Design review of a minibinder against a putative quinol monooxygenase

The target was a putative quinol monooxygenase from Acuticoccus: MPKVAILPIFELRPGCRPDFVARVKRQRDDTLREEPGCLRFDVLEPDIASDRVVLYEVYETQDDLDRHRETAHYASFREDTDPLVQSVDRSVFTVLD

The starting design was a minibinder of 72 residues: MEGLTPEERRIALVRHRARLDRQQIQRAQFTLENDPNLSPETRRLYRREIRWLRRELRQLRREDEAYQRRQQ

In silico complex, binder last:
Amino acid sequence: MPKVAILPIFELRPGCRPDFVARVKRQRDDTLREEPGCLRFDVLEPDIASDRVVLYEVYETQDDLDRHRETAHYASFREDTDPLVQSVDRSVFTVLD
Amino acid sequence: MEGLTPEERRIALVRHRARLDRQQIQRAQFTLENDPNLSPETRRLYRREIRWLRRELRQLRREDEAYQRRQQ
């Protein structure tokens, strides 16, 4: 089974980027610590002033991504950050060898 | 935000999450319909993503409907 990548692009409510970044860094740390199937989790922000944050996440399998979404730490992250988000685009990718 | 009861804040969040899920479903469906270069594997990933989002959206809608019935 090929690895799976996702690229969530968050458009945040005005002024929310510092709080979102702080919280998502904890989510990154929790995910990398607790989930062996999470192979990569990067938090990216643009080089310019904007209300955008991008994540780059790689999971060993689709089942690992599904399990990620069932974790308590993911639910807590969603509860804390959904009020900060104006929209999100989550693209999914198969990682090619 | 301030001045809302805990129940009112919960329902506001439910409705916001539902809006986010609908947007994500729409974007994923647009990609499936319009990107000719998706591999069969990637198409399966998008369909699984949409299924997950639809499951969450159904749960959020049930919660909103229950709230509305309590208000009537």
């Amino acid at each position: 089974m090929p690895k799976v990548a996702i690229l969530p692009i968050f458009e945040l409510r005005p002024g929310c980027r510092p709080d979102f970044v702080a919280r998502v860094k904890r989510q990154r740390d929790d995910t990398l610590r607790e989930e062996p199937g999470c192979l990569r989790f990067d938090v990216l922000e643009p080089d310019i002033a904007s209300d955008r944050v991008v994540l780059y996440e790689v999971y060993e399998t689709q089942d690992d991504l599904d399990r990620h979404r069932e974790t308590a730490h993911y639910a807590s992250f969603r509860e804390d950050t959904d009020p900060l988000v104006q929209s999100v685009d989550r693209s999914v990718f198969t990682v090619l060898d | 935000m301030e001045g809302l009861t805990p129940e009112e804040r919960r329902i506001a969040l439910v409705r916001h999450r539902a809006r986010l899920d609908r947007q994500q479903i729409q974007r994923a469906q647009f990609t499936l319909e319009n990107d000719p270069n998706l591999s069969p594997e990637t198409r399966r990933l998008y369909r699984r993503e949409i299924r997950w989002l639809r499951r969450e959206l159904r749960q959020l809608r049930r919660e909103d409907e229950a709230y509305q019935r309590r208000q009537q």

All structures and binding effects described here were predicted by computation, not measured.

Candidate 1 swapped the binder's Arg17 to Gln, Glu41 to Asp and Glu49 to Arg, and was a far poorer predicted binder than the starting design, the initial reference. It could not be placed reliably on the target. Arg17 had formed a salt bridge with target Asp82, and Glu49 with target Arg69, while Glu41 had only grazed the surface. Reversing the charge beside Arg69 was a plausible cause, though not an isolated one.

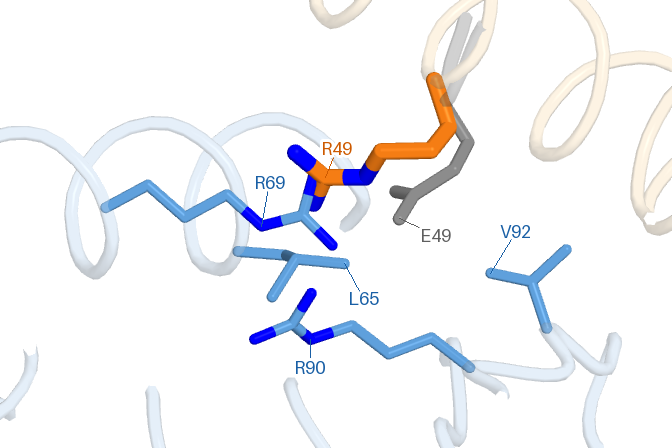
Glu49 to Arg, overlaid on the reference pose, with the old side chain gray, the new one orange and target Leu65, Arg69, Arg90 and Val92 blue. Each close-up shows one of several predicted models, with close polar atoms joined by dashes; the text goes by what most predictions agree on, which may be fewer bonds.

Candidate 2, with Leu45 to Arg, Arg48 to Lys and Glu49 to Lys in the binder's second helix, was far inferior by the score and gave no dependable complex. Leu45 had rested against target Val4, Gln62, Val92 and Thr94, a partly nonpolar patch probably ill suited to a charge. Lys48 preserved the charge facing target Asp63 and Asp66, but Lys49 likely repelled target Arg69.

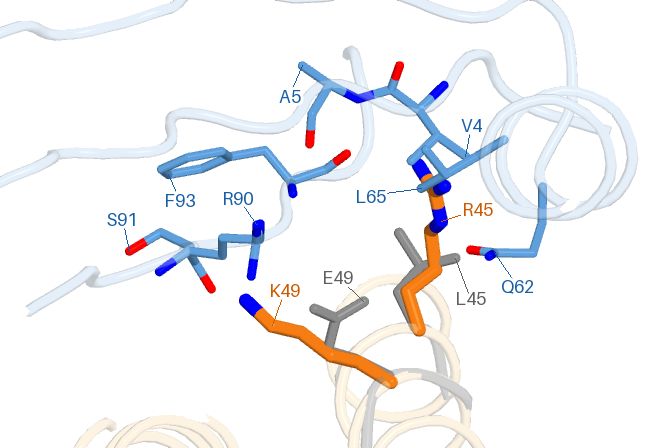
Leu45 to Arg and Glu49 to Lys, overlaid on the reference pose near target Val4, Gln62 and Arg90.

Swapping Leu13 to Ser and Arg48 to His made candidate 3 a better predicted binder. Ser13 gave up leucine's contact with target Pro83. His48 traded arginine's salt bridges to target Asp63 and Asp66 for hydrogen bonds and packing with target Gln62 and Asp66. The compact polar ring may have fitted better, although either swap could have supplied the gain. Elsewhere, binder Arg17 shifted its packing from target Asp82 to Arg78, which lost its salt bridge with binder Glu56. This became the reference.

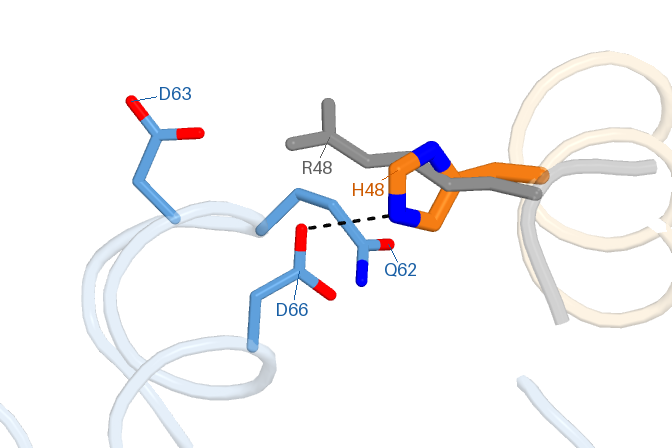
Arg48 to His, with target Gln62, Asp63 and Asp66.

Candidate 4 combined Arg27 to Ala, Leu45 to Tyr and Glu49 to Lys, and proved far inferior to the new reference by the score. No trustworthy binding arrangement emerged. Alanine could not reproduce the hydrogen bond from Arg27 to the backbone of target Val88, and tyrosine may have crowded leucine's site. Lysine put a positive charge where Glu49 had paired with both Arg69 and Arg90 of the target.

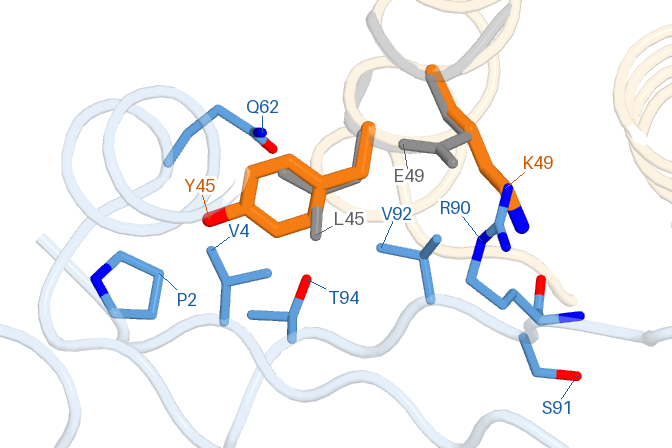
Leu45 to Tyr and Glu49 to Lys, superimposed on the reference pose beside target Val4, Arg90, Val92 and Thr94.

In candidate 5, Gln23 to Met, Gln24 to Arg and Leu45 to Val gave a much poorer predicted binder whose placement was uncertain. Gln23 had only brushed target Ser87, but Gln24 had lain against target Arg90 and hydrogen-bonded to its backbone, so arginine there risked repulsion. The shorter valine may have failed to span target Val4, Val92 and Thr94.

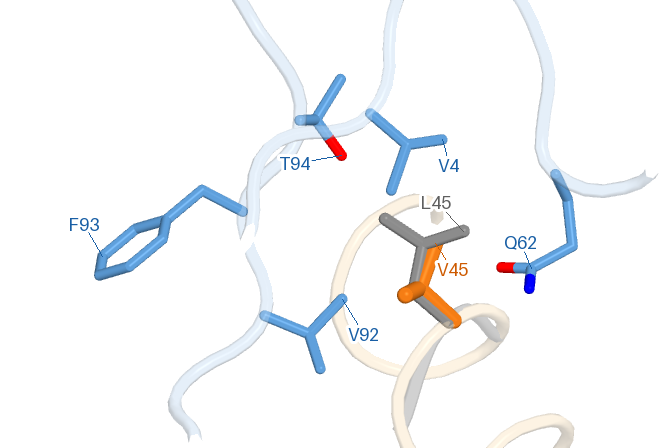
Leu45 to Val, overlaid on the reference pose near target Val4, Val92 and Thr94.

Candidate 6 carried Gln24 to Leu, Glu41 to Ala and Leu53 to Phe, and was far superior by the score. Leu24 gave up glutamine's hydrogen bond and lay along target Val88, Asp89 and Arg90. Phe53 packed against target Arg69 and Arg90, where leucine had scarcely reached the latter, and Ala41 dropped a contact with target Pro2. Long arginine side chains offer surface for nonpolar packing, and covering it better plausibly helped, though no swap was tested alone. Binder Arg19 also gained a hydrogen bond to the backbone of target Asp82, while binder His16 lost its bonds to the target backbone. All three swaps were kept in the new reference.

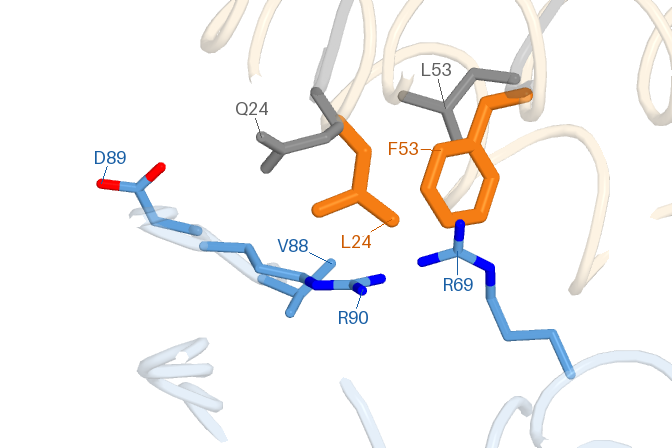
Gln24 to Leu and Leu53 to Phe, with target Arg69, Val88, Asp89 and Arg90.

With Arg19 to Glu and Tyr46 to Phe, candidate 7 was a far poorer predicted binder and lacked a reliable pose. Arg19 had donated hydrogen bonds to the target backbone at Asp82, Val85 and Gln86, and Tyr46 had bonded to it at Val92. Neither new side chain was a donor, which probably outweighed any benefit from removing a positive charge near target Arg13.

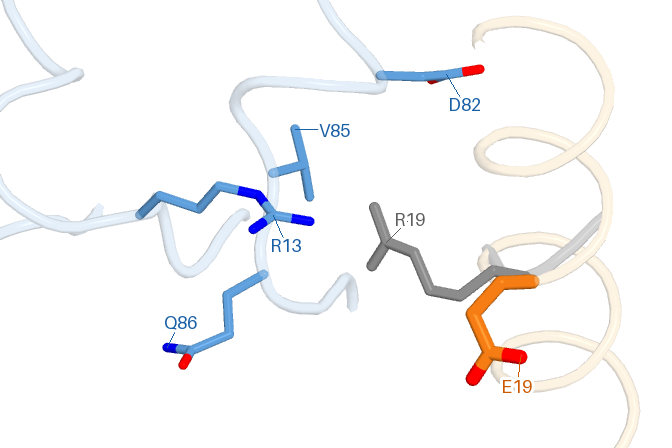
Arg19 to Glu, with target Arg13, Asp82, Val85 and Gln86.

Candidate 8 changed Arg17 to Gly and Glu49 to Gln, and was inferior by the score. Glycine lost arginine's hydrogen bond to the backbone of target Ala75 and most of its contact with target Arg78. Gln49 hydrogen-bonded to target Arg90, but the salt bridges from that position were gone, and binder Phe53 no longer leaned on that arginine. A neutral amide seemed to substitute for the acid only in part.

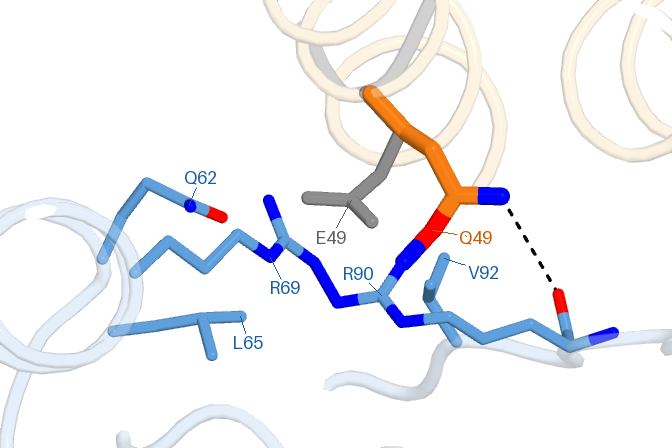
Glu49 to Gln, with target Arg69, Arg90 and Val92.

Leu45 to Lys, His48 to Phe and Phe53 to His left candidate 9 far inferior by the score, with no convincing complex. Lysine brought a charge to the patch formed by target Val4, Val92, Phe93 and Thr94. Phe48 could not keep histidine's hydrogen bond to target Asp66, and His53 offered the target arginines a smaller, more polar ring. Any of these might have contributed.

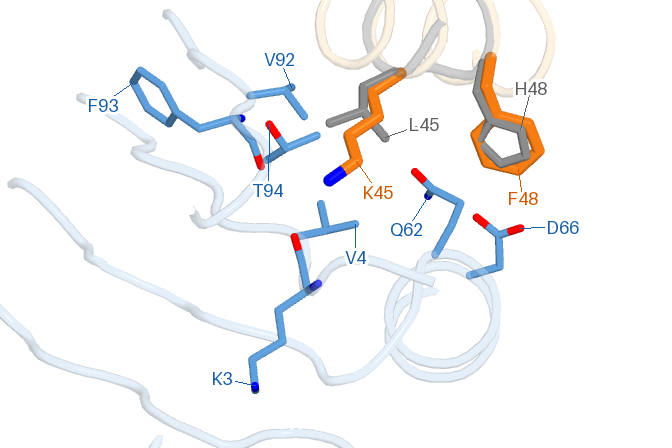
Leu45 to Lys and His48 to Phe, overlaid on the reference pose near target Val4, Gln62, Asp66 and Val92.

Candidate 10 swapped Ser13 to Ala, Leu45 to Phe and Glu56 to Met, and was a much poorer predicted binder. Its position on the target was unresolved. Ser13 and Glu56 had made only glancing contacts, so suspicion fell on Phe45. Together with the valine and tyrosine variants, this suggested that the patch around target Val4 and Val92 needed leucine's shape as well as its hydrophobicity.

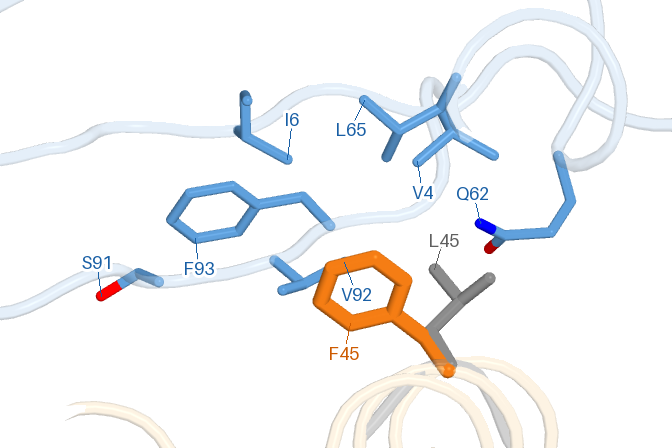
Leu45 to Phe, superimposed on the reference pose beside target Val4, Val92 and Phe93.

Candidate 11, bearing Leu20 to Ile and Tyr46 to Phe, was far inferior by the score. Ile20 still met target Asp82 and Val85 but no longer reached Val88. Without the hydroxyl, Phe46 lost the hydrogen bond to the backbone of target Val92 and nearly all contact with that residue. Binder Leu45 also parted from target Val4. Two conservative swaps had apparently loosened both helices along the target's strand.

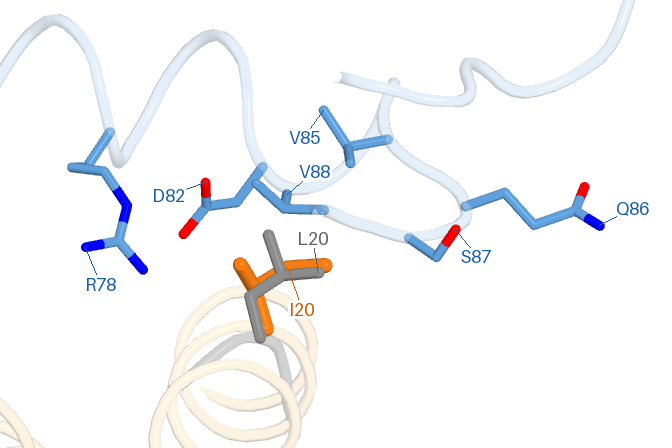
Leu20 to Ile, with target Asp82, Val85 and Val88.

Arg17 to Tyr and Arg27 to Phe made candidate 12 a far poorer predicted binder, for which no credible pose was found. The arginines had hydrogen-bonded to the target backbone at Ala75 and Val88, respectively, and Arg27 had also lain against target Asp89. Rigid aromatic rings probably could not match the reach of these flexible donors.

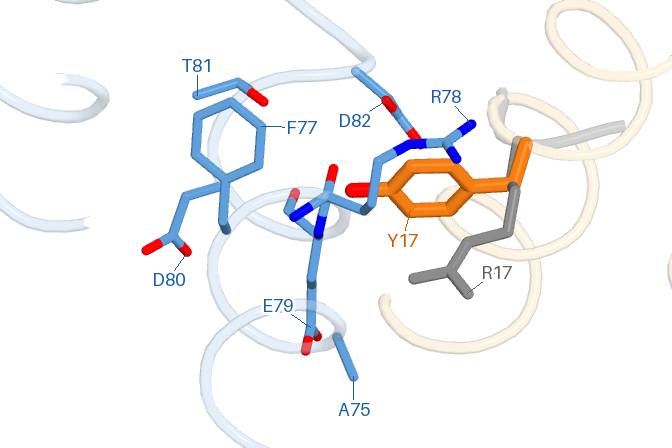
Arg17 to Tyr, overlaid on the reference pose near target Ala75, Arg78 and Asp82.

Candidate 13 paired Glu49 to Phe with Phe53 to Leu and came out far inferior by the score, without a dependable placement. Both original residues had engaged target Arg69 and Arg90, one through charge and the other through packing. Since earlier references had docked with Leu53, the loss of the acid seemed the more serious change.

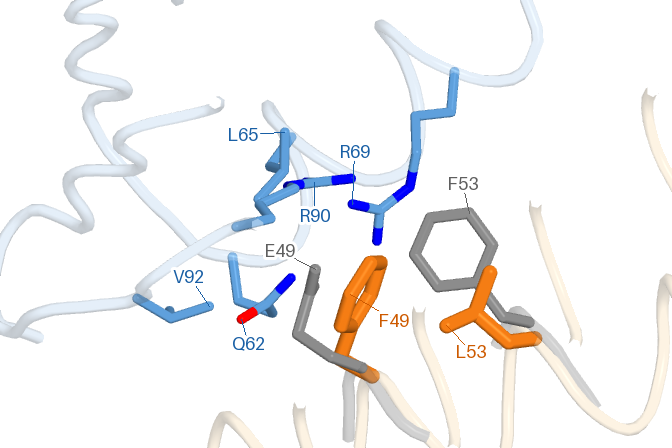
Glu49 to Phe and Phe53 to Leu, overlaid on the reference pose near target Arg69, Arg90 and Val92.

Candidate 14 introduced Leu20 to Ile, Leu24 to Lys and His48 to Arg, and was a much poorer predicted binder. Its modelled complex was unreliable. Lys24 put a positive charge beside target Arg90, as Arg24 had, and Ile20 may again have fallen short of target Val88. Arg48 restored a residue that the starting design had accommodated, making it a less likely sole cause.

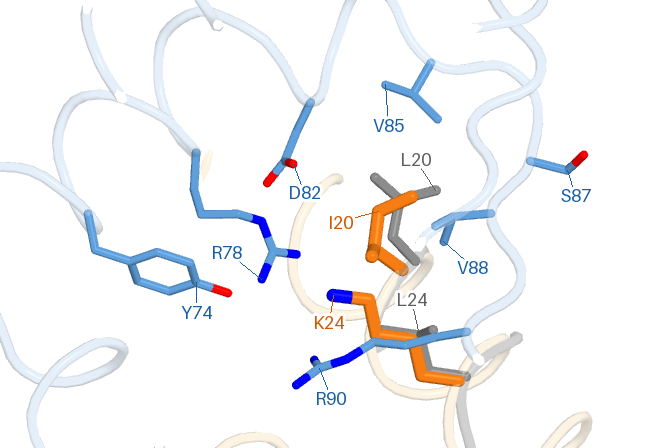
Leu24 to Lys and Leu20 to Ile, superimposed on the reference pose beside target Asp82, Val85, Val88 and Arg90.

With Thr42 to Asn, Tyr46 to Leu and Trp52 to Tyr, candidate 15 was far inferior by the score. Asn42 gained hydrogen bonds to target Thr94, and Tyr52 kept tryptophan's contact with target Arg69. Leu46 still touched target Val92 but could not bond to its backbone, while binder Arg17 and Arg19 lost backbone bonds to target Ala75 and Asp82. The new bonds apparently did not offset these losses.

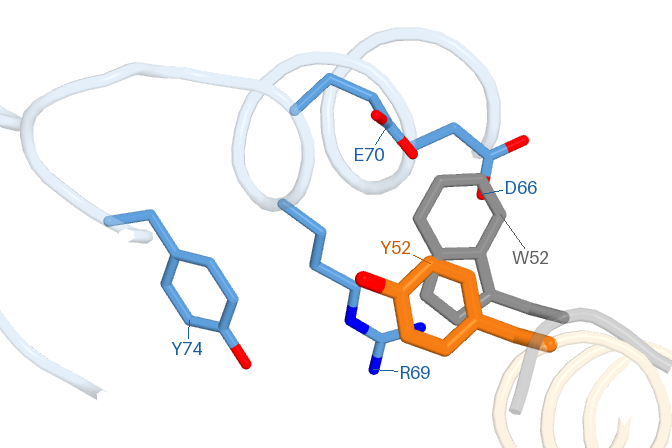
Trp52 to Tyr, with target Asp66, Arg69, Glu70 and Tyr74.

Candidate 16 swapped His16 to Tyr and Phe53 to Gln, yielding a far poorer predicted binder. Tyr16 stayed against target Asp82 but lost Pro83, and Gln53 made no lasting contact where phenylalanine had covered target Arg69 and Arg90. The binder shifted, gaining a salt bridge from its Asp21 to target Arg90 but losing hydrogen bonds from its Arg17 and Arg19. One or both original rings may have helped hold the alignment.

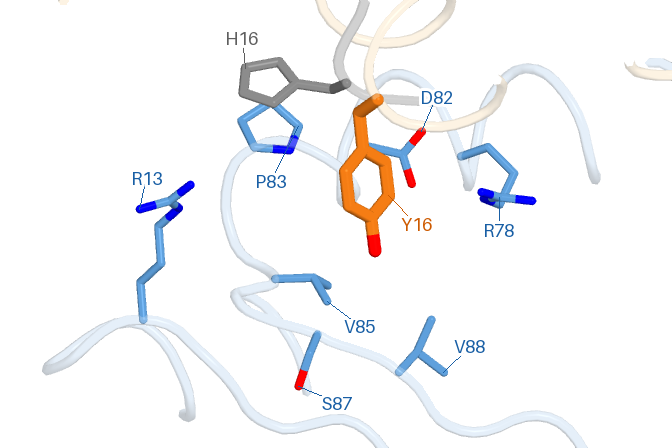
His16 to Tyr, with target Asp82, Pro83 and Val85.

Arg27 to His, Tyr46 to Leu and Phe53 to Tyr rendered candidate 17 far inferior by the score, and it could not be positioned with confidence. Histidine was perhaps too short to reach the backbone of target Val88, and leucine lacked the hydroxyl that bonded to target Val92. The effect of adding a hydroxyl at binder position 53 could not be separated from these.

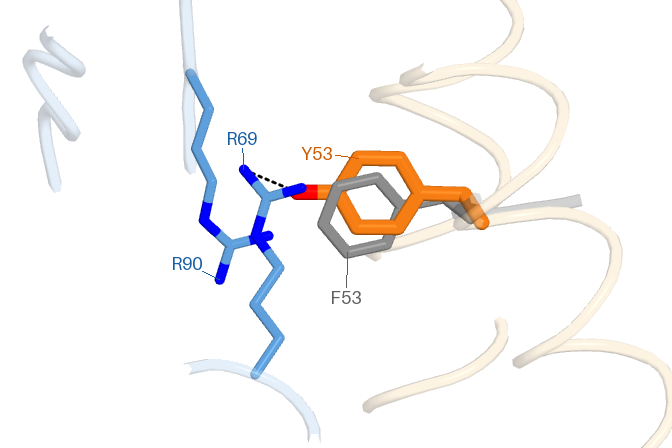
Phe53 to Tyr, with target Arg69 and Arg90.

Candidate 18 contained Leu20 to Phe, Leu24 to Thr and Glu49 to Tyr, and was a much poorer predicted binder with no settled pose. Both leucines had packed against target Val88, where phenylalanine may have been too bulky and threonine too small and polar. Tyrosine also removed the charge that had paired with target Arg69 and Arg90.

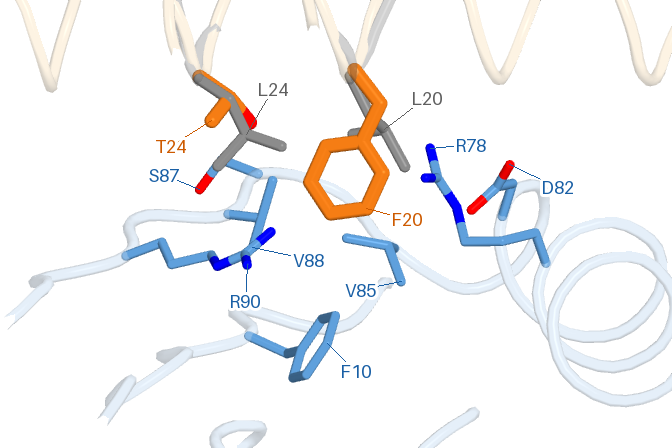
Leu20 to Phe and Leu24 to Thr, overlaid on the reference pose near target Asp82, Val85, Val88 and Arg90.

Candidate 19, with Arg19 to Tyr, Leu24 to Ile and Arg27 to Gln, was inferior by the score. Tyr19 lost arginine's hydrogen bonds and merely skimmed target Gln86, although binder His16 picked up bonds to the backbone of target Asp82 and Val85. Ile24 retained target Val88 and Arg90 but not Asp89. Gln27 preserved both the bond to the backbone of target Val88 and the contact with target Asp89, which may have limited the damage.

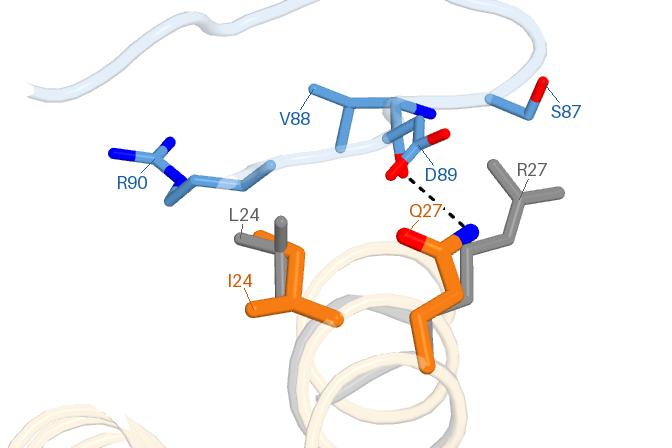
Arg27 to Gln and Leu24 to Ile, with target Ser87, Val88, Asp89 and Arg90.

Candidate 6 was the best design overall, a far better predicted binder than the start, with a confidently modelled interface. It carried Leu13 to Ser, Gln24 to Leu, Glu41 to Ala, Arg48 to His and Leu53 to Phe.

Its sequence was: MEGLTPEERRIASVRHRARLDRQLIQRAQFTLENDPNLSPATRRLYRHEIRWFRRELRQLRREDEAYQRRQQ

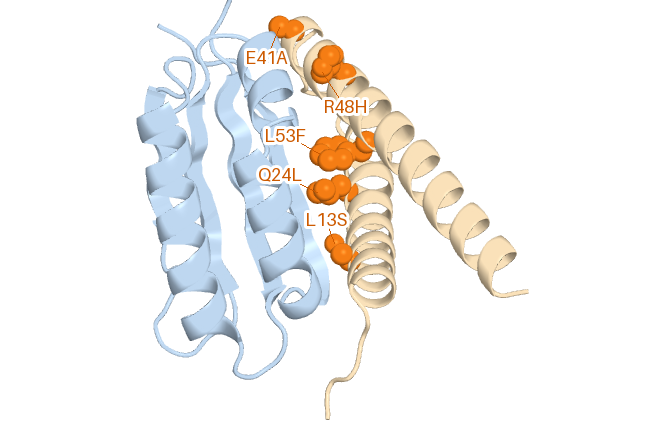
The final complex, with the target pale blue, the binder pale orange and the side chains that differ from the start as orange spheres.

Because swaps always came in groups, the preferences of single positions remained inferences. The predictions favored a binder that lined the target backbone from Asp82 to Val92 with hydrogen-bond donors, supplied by its Arg19, Gln23, Arg27 and Tyr46, while its Arg17 reached target Ala75. Between these donors, they favored leucines at binder positions 20 and 24 around target Val88, and at 45 against target Val4, Val92, Phe93 and Thr94. Target Arg69 and Arg90 were best served by glutamate at binder position 49, with Trp52 and Phe53 packed alongside, and target Gln62 and Asp66 by the polar ring of binder His48.

The predictions disfavored designs with a positive charge at binder positions 24, 45 or 49, an aromatic residue in place of Glu49, or a change of shape at Leu20 or Leu45. They also went against every candidate that removed the binder's Tyr46 hydroxyl or replaced its Phe53, even when the substitute looked conservative.